Interviewer: The target is the anti-sigma F factor antagonist from Clostridia.

Target sequence: MLLNTVTMDGSLVVKVKGELDLLTAETFRNLVERELNRGRAQNLILDMEHVSFIDSSGLGVILGRYRRIREQGGTMAIVGVKPHVKRILELAGIMGIIKIYEETDQALADVN

Starting nanobody, numbered sequentially: EVQLVESGGGLVQAGGSLRLSCVASGISSLSDLMAWYRQPPGNERDWVATIAGDEKVYADSVKGRFTVSRDNAKNTLYLQMNSLEPEDTATYYCWDLEYEIWGQGTLVTVSS

Structure prediction before any mutation:
């Protein structure tokens, strides 16, 4: 799993490449929490364009970041979900609480 | 075989409360990621709540009124429903992401 982060206009953009699963979930959680604790971003944009697989551990860390962002008054968005991953997000109810966009610029415009 | 069995549904007056149970059998412990859905008469199945580890997320229509919880010693997932409204009338289902299975459902009818 590869992670890249950038803060843009009060939003933390996290790009994930590979799998969000039992083996990678804690690394993802720790990085995102560390970046949010710097206090530079109110919103979180999760770019999943290159995510190939997600399991219950990956869903759990996404939901944990959603709760964290909501508690601080921000908005969370997801970008670039492959069809297989989108189905898993739908079945877990994620699309009822987190908006999914095709492109990062769309999400940035909406959360700001 | 893994099975989920919902119970606790029934007829209740508006403003009342019910607690739904979902008992898992054929496994030694509840899955980390589970959810409640509901299907109103003549409508599609709607997401209600998700529990992922210690994290809980709710649909806006039930937030503040419904609480999801689990008792791992009893392999049981609960949905506490308070301040019930006629619009909450539905068959309620529990869902397990890891086994990709649904329960049989339990009918909740809220009368005015």
């Amino acid at each position: 799993m590869l992670l890249n982060t950038v803060t843009m206009d009060g939003s933390l953009v996290v790009k994930v490449k590979g799998e969000l699963d039992l083996l990678t979930a804690e690394t993802f959680r720790n990085l995102v929490e560390r970046e949010l604790n710097r206090g530079r971003a109110q919103n979180l944009i999760l770019d999943m364009e290159h995510v190939s697989f997600i399991d219950s551990s990956g869903l759990g860390v996404i939901l944990g970041r959603y709760r964290r962002i909501r508690e601080q008054g921000g908005t969370m968005a997801i970008v670039g979900v492959k069809p297989h991953v989108k189905r898993i997000l739908e079945l877990a109810g994620i699309m009822g609480i987190i908006k999914i966009y095709e492109e990062t610029d769309q999400a940035l415009a909406d959360v700001n | 075989e893994v099975q989920l069995v919902e119970s606790g549904g029934g007829l209740v007056q508006a403003g009342g409360s019910l607690r739904l149970s979902c008992v898992a059998s054929g496994i030694s412990s509840l899955s980390d990621l589970m959810a409640w859905y509901r299907q109103p008469p003549g409508n599609e199945r709607d997401w209600v709540a998700t529990i992922a580890g210690d994290e809980k997320v709710y649909a806006d229509s039930v937030k503040g009124r419904f609480t999801v919880s689990r008792d791992n010693a009893k392999n049981t997932l609960y949905l506490q429903m308070n301040s019930l409204e006629p619009e909450d009338t539905a068959t309620y289902y529990c869902w397990d992401l890891e086994y990709e299975i649904w329960g049989q459902g339990t009918l909740v009818t809220v009368s005015s």

Designer: All structures and binding effects here are computed, not measured.

Interviewer: What do E55D and V57I do in the first round?

Designer: The design ranks higher and becomes the baseline. The start has no reliable pose, but now, in CDR2, Asp55 forms a salt bridge with the target's Arg67, and Ile57 rests on its Leu63 and Ile97. Charge pairing and a larger hydrophobic side chain both plausibly help.

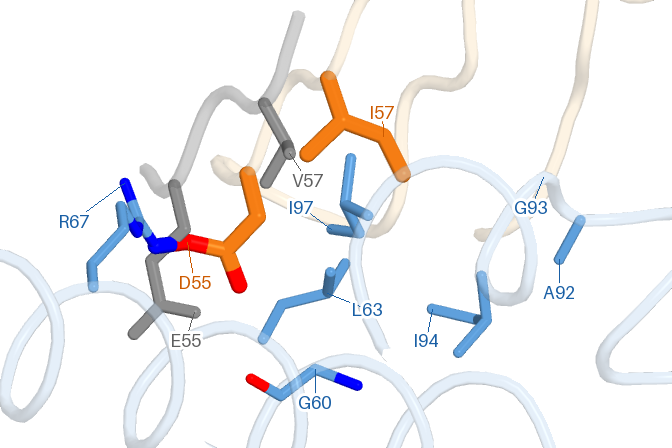
V57I and E55D near the target's Leu63, Arg67 and Ile97, with old side chains gray, new ones orange and target residues blue. The close-ups each come from a single predicted structure, whose polar contacts are dashed; the text counts only contacts that most of the models share.

Interviewer: And A52I with G53F?

Designer: The modelled interaction gets stronger, so both stay. Ala52 only grazes the target's Leu63, whereas Ile52 packs against it. Phe53 reaches the target's Ser56 and Ser57, where glycine has no steady contact. The added bulk probably fills empty space, though the binder's Leu33 and Leu97 also shift contacts.

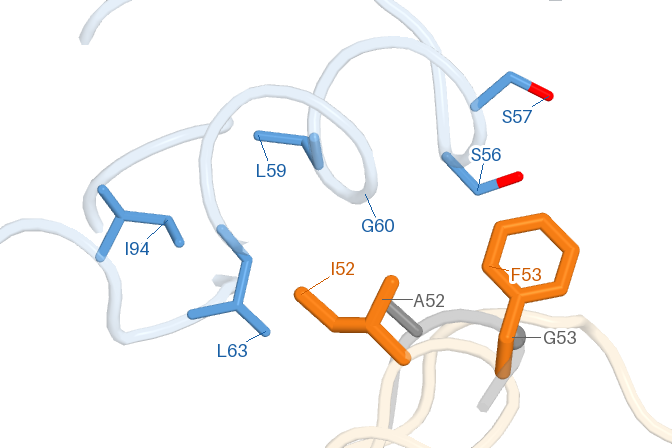
A52I and G53F beside the target's Ser56, Ser57 and Leu63.

Interviewer: What about L33V, K56S and L97P?

Designer: That ranks far lower, with no reliable pose, and is dropped. In the baseline, CDR1's Leu33 lies against the target's Leu59 and Ala92, CDR3's Leu97 meets its Ser56, and Lys56 has no steady partner. Valine may fall short, or proline may distort the loop.

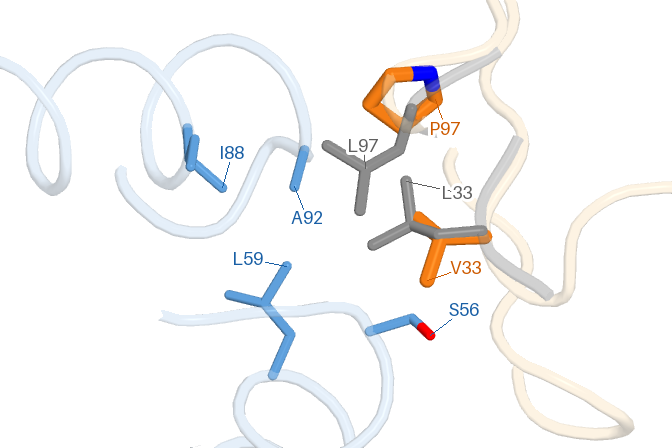
L97P and L33V laid onto the earlier pose, near the target's Ser56, Leu59 and Ala92.

Interviewer: How do K56T and E100K fare?

Designer: They are computed to be favorable and are kept. Unlike the lysine, Thr56 makes a backbone hydrogen bond with the target's Arg67, perhaps helped by the removal of a nearby positive charge. CDR3 position 100 has no steady contact before or after.

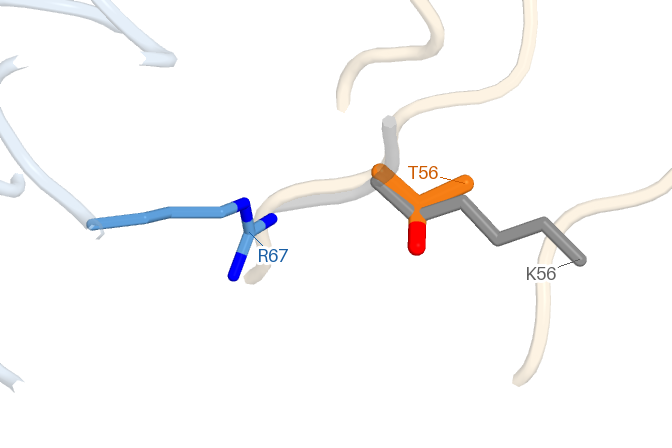
K56T beside the target's Arg67.

Interviewer: What happens with D32E, D55E and E98F?

Designer: The variant ranks lower, so the baseline stands. Glu55 keeps the salt bridge to the target's Arg67 but loses aspartate's packing against it. Phe98 gives up a light touch on the target's Ser56, which position 32 brushes either way. Either loss could matter.

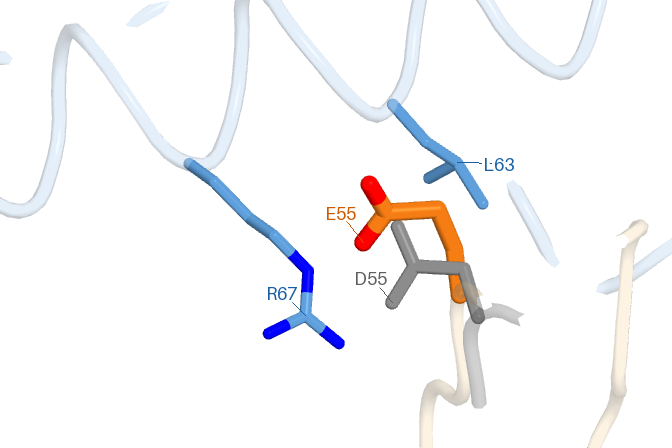
D55E near the target's Leu63 and Arg67.

Interviewer: And L33H with F53V?

Designer: The modelled interaction gets much weaker, the pose turns uncertain, and neither is kept. The baseline's Leu33 sits against the target's Ser56 and Ala92, and Phe53 covers its Ser56 and Ser57. Polar histidine and smaller valine may preserve too little of that packing.

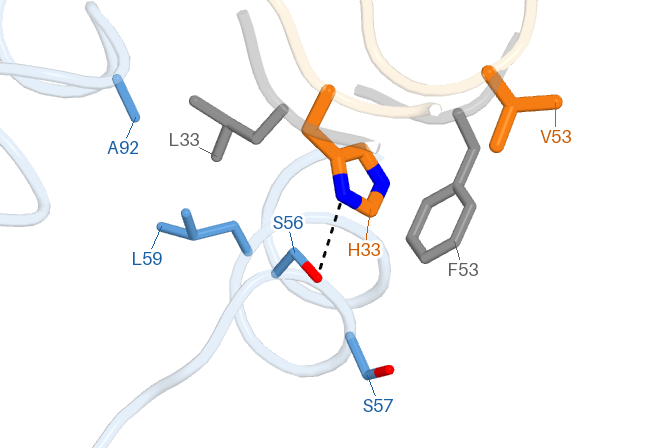
L33H and F53V near the target's Ser56, Ser57 and Ala92.

Interviewer: What comes of S29K, D32E and Y99R?

Designer: The set is computed to be unfavorable and is discarded. Binder positions 29 and 99 have no steady contact before or after, and 32 still just skims the target's Ser56. The contacts don't explain the decline.

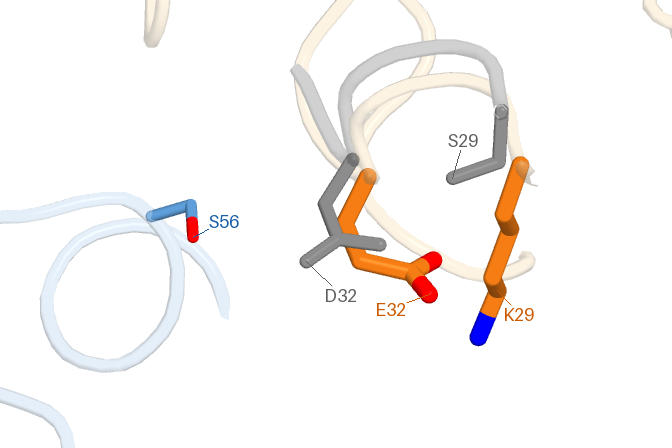
D32E and S29K with the target's Ser56.

Interviewer: How about I52L and I57F?

Designer: The pair ranks far lower and is set aside, with no dependable pose. In the baseline, Ile52 contacts the target's Leu59, while Ile57 fits against its Leu63 and Ile97. Leucine preserves size, so I suspect the bulky ring at 57, though this round can't separate them.

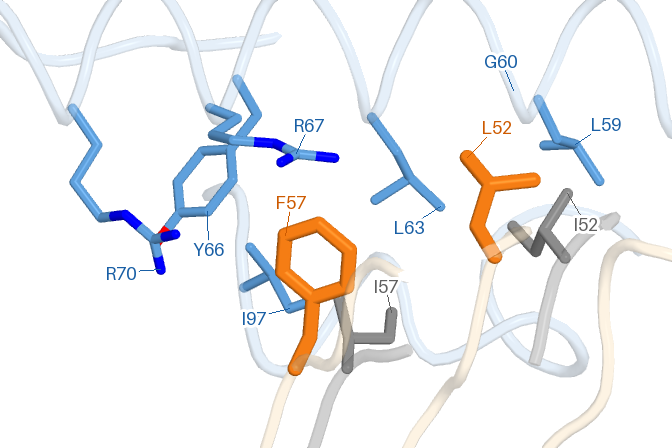
I57F and I52L among the target's Leu59, Leu63 and Ile97.

Interviewer: What do L30M, D32L and L97G give?

Designer: A stronger modelled interaction, and a new baseline. Position 30 stays out of steady contact, 32 still grazes the target's Ser56, and Gly97 loses leucine's faint touch on its Leu59 and Ile88. The binder's Leu33 and Phe53 also stop packing against that serine, so the contacts leave this gain unexplained.

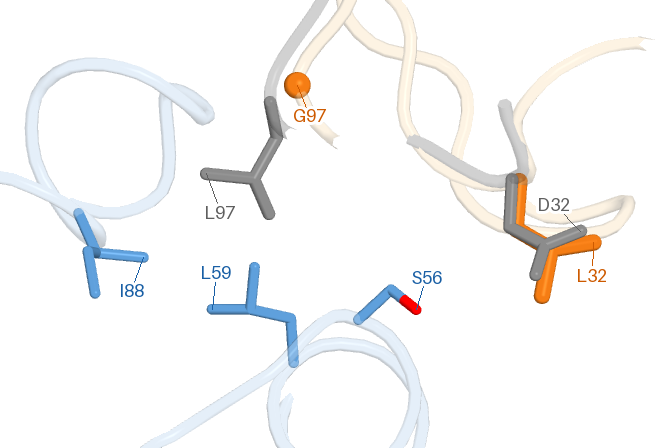
L97G and D32L near the target's Ser56, Leu59 and Ile88.

Interviewer: And T50V with E98L?

Designer: They are computed to be strongly unfavorable, leaving no trustworthy pose, and are dropped. The baseline's Thr50, in CDR2, packs against the target's Ala92 and hydrogen-bonds to its backbone, while Glu98 hydrogen-bonds to the target's Ser56. Valine mimics threonine's shape, but neither new side chain can hydrogen-bond, a likely cause.

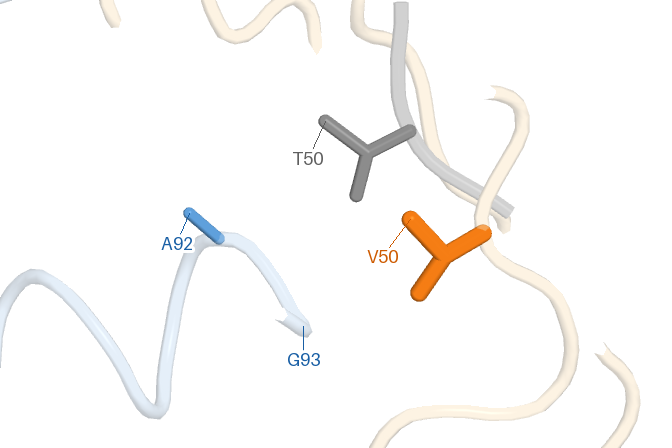
T50V beside the target's Ala92 and Gly93.

Interviewer: Where do L32N, L33N and F53D land?

Designer: They rank lower and aren't kept. Asn32 loses a glancing contact with the target's Ser56, Asn33 only brushes its Ala92 where leucine packs, and Asp53 lets go of its Ser57. The binder's Asp55 and Thr56 also loosen their hold on the target's Arg67. New framework contacts from Tyr37 and Trp47 apparently don't compensate.

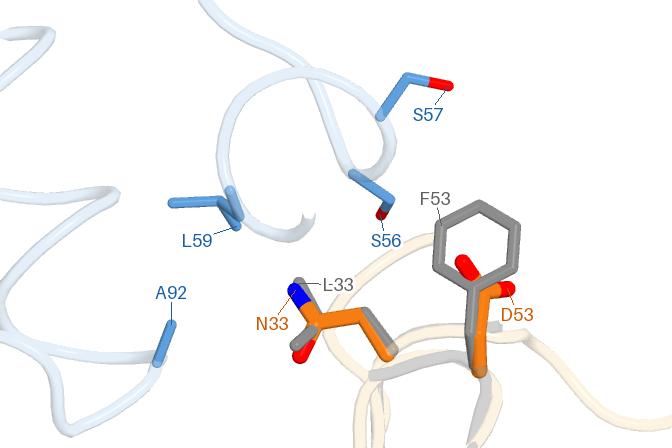
L33N and F53D near the target's Ser56, Ser57 and Ala92.

Interviewer: What about S29K, L32E and I52L?

Designer: This ranks higher and takes over as the baseline. Ile52 contacts the target's Leu59 and Leu63; Leu52 adds its Ser56 and Gly60, and the binder's Phe53 regains that serine. Asp55 loses some packing but keeps its salt bridge. Neither Lys29 nor Glu32 has a steady contact, so leucine's fit along the helix is the likeliest explanation. That also points to Phe57 as the earlier problem.

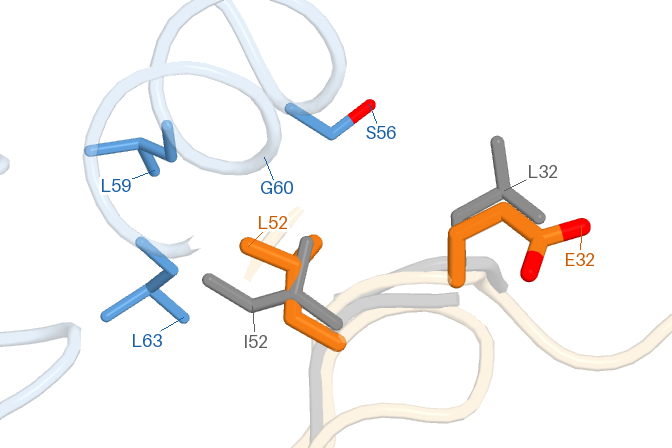
I52L and L32E near the target's Ser56, Leu59, Gly60 and Leu63.

Interviewer: How do L52R and I57V do?

Designer: The modelled interaction weakens sharply and no clear pose remains, so the baseline holds. Arginine puts a charge where Leu52 lies along the target's largely nonpolar helix face. Valine shortens Ile57, which meets the target's Leu63, Gly93 and Ile97. Both could disrupt the hydrophobic center.

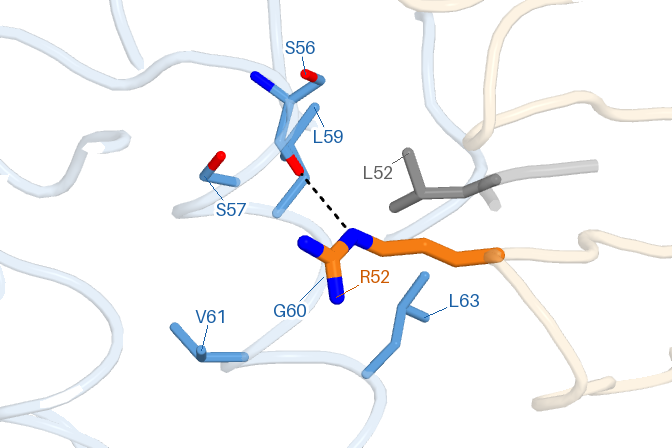
L52R among the target's Ser56, Leu59, Gly60 and Leu63.

Interviewer: And D55V with I57N?

Designer: The design ranks far lower, lacks a reliable pose, and is discarded. Valine cannot replace Asp55's salt bridge to the target's Arg67, and asparagine brings a polar amide to Ile57's greasy site. Either mismatch might be enough.

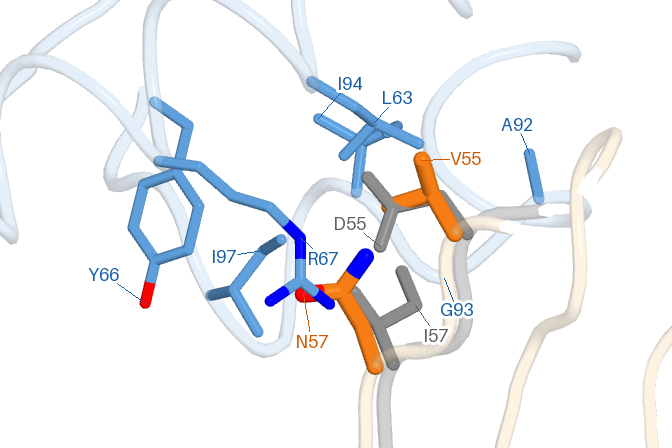
I57N and D55V near the target's Leu63, Arg67 and Ile97.

Interviewer: What follows from T50R and I57K?

Designer: They are computed to be very unfavorable, with the pose in doubt, and neither stays. Long, positive side chains replace Thr50 at the target's Ala92 and Ile57 at its Leu63 and Ile97. Crowding and the cost of burying charge are plausible reasons.

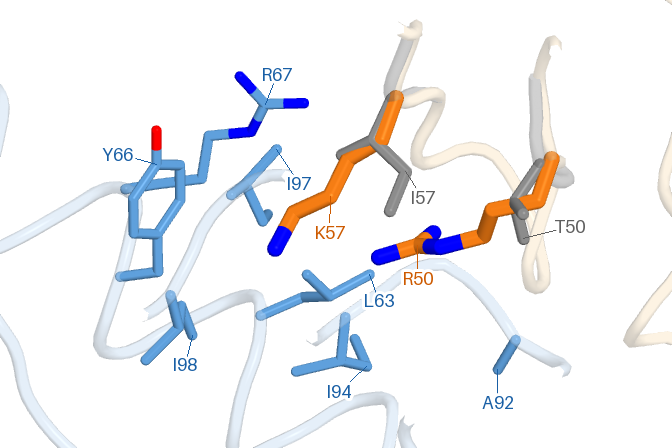
I57K and T50R laid onto the earlier pose, near the target's Leu63, Ala92 and Ile97.

Interviewer: How about D55E and Y58M?

Designer: The modelled interaction gets weaker, so the baseline stays. Glu55 still pairs with the target's Arg67, and Met58 grazes its Ile97 as tyrosine does. The contacts show no cause, though each comparison of the two acids at 55 has favored the design with the shorter aspartate, always alongside other swaps.

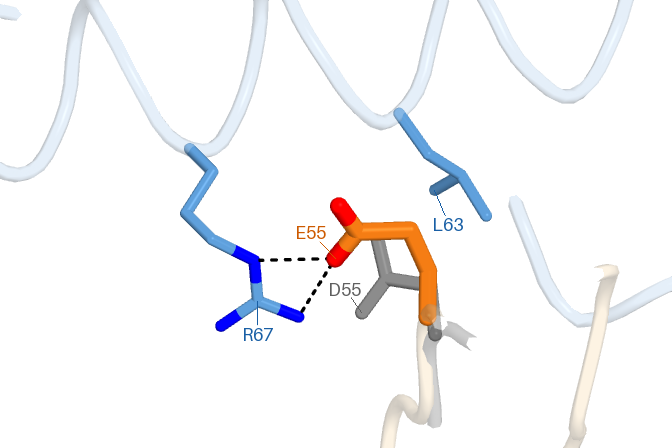
D55E with the target's Leu63 and Arg67.

Interviewer: What do L33I, T50S and D55R do?

Designer: They rank far lower, give no settled pose, and are dropped. Leu33 and Thr50 both rest on the target's Ala92, and the swaps reshape one and trim the other. Arg55 replaces the salt-bridge partner of the target's Arg67 with a like charge, so repulsion is my main suspect.

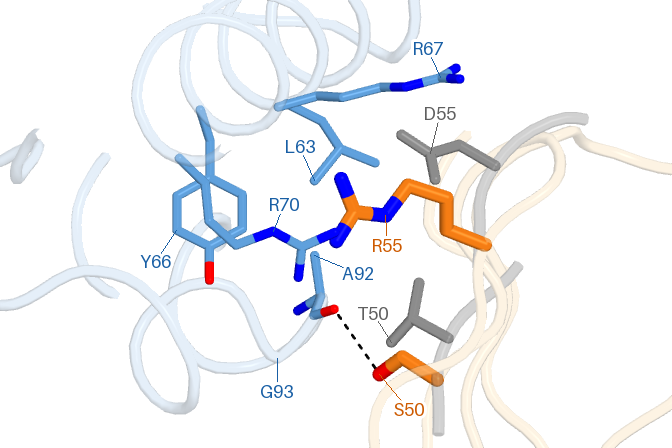
D55R and T50S near the target's Arg67, Arg70 and Ala92.

Interviewer: And I57T with Y58K?

Designer: The modelled interaction gets far weaker and the pose becomes unreliable, so neither is kept. Threonine is smaller and more polar than Ile57, and probably covers the target's Leu63 and Ile97 poorly. Tyr58 only skims that Ile97, though lysine's charge could contribute.

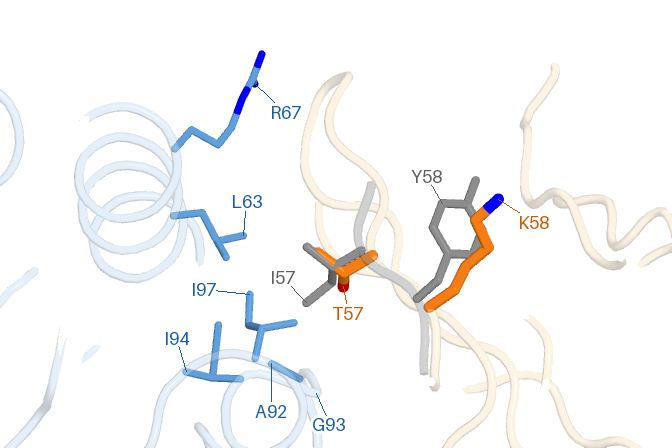
I57T and Y58K near the target's Leu63, Gly93 and Ile97.

Interviewer: Which design comes out best?

Designer: The baseline set by S29K, L32E and I52L. It ranks far higher than the start, has a confidently predicted interface, and also carries L30M, G53F, E55D, K56T, V57I, L97G and E100K.

Final sequence: EVQLVESGGGLVQAGGSLRLSCVASGISKMSELMAWYRQPPGNERDWVATILFDDTIYADSVKGRFTVSRDNAKNTLYLQMNSLEPEDTATYYCWDGEYKIWGQGTLVTVSS

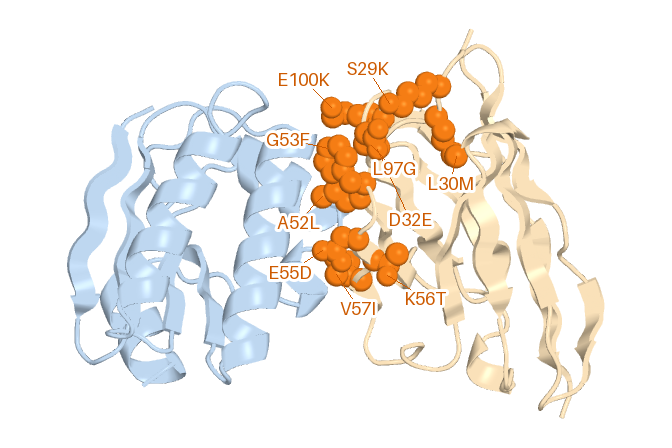
The final complex, with the target pale blue, the binder pale orange and side chains that differ from the start as orange spheres.

Interviewer: So what does this target want from a binder?

Designer: The predictions favor a hydrophobic CDR2 center: Leu52 along the target's helix from Ser56 to Leu63, Phe53 over its Ser56 and Ser57, and Ile57 against its Leu63, Gly93 and Ile97. The binder's Leu33 covers the target's Ala92, its Tyr37 and Trp95 meet the target's Leu91, and its Trp47 lies on the target's Gly93 and Gly96.

They also favor well-placed polar partners: Asp55 and Thr56 for the target's Arg67, Thr50 for its Ala92 backbone, and Glu98 for its Ser56.

They disfavor designs that put charge or polarity at binder positions 33, 52, 53 or 57, resize Ile57, or give up Asp55 or Thr50. Since the swaps come in groups, these single-position preferences remain inferences.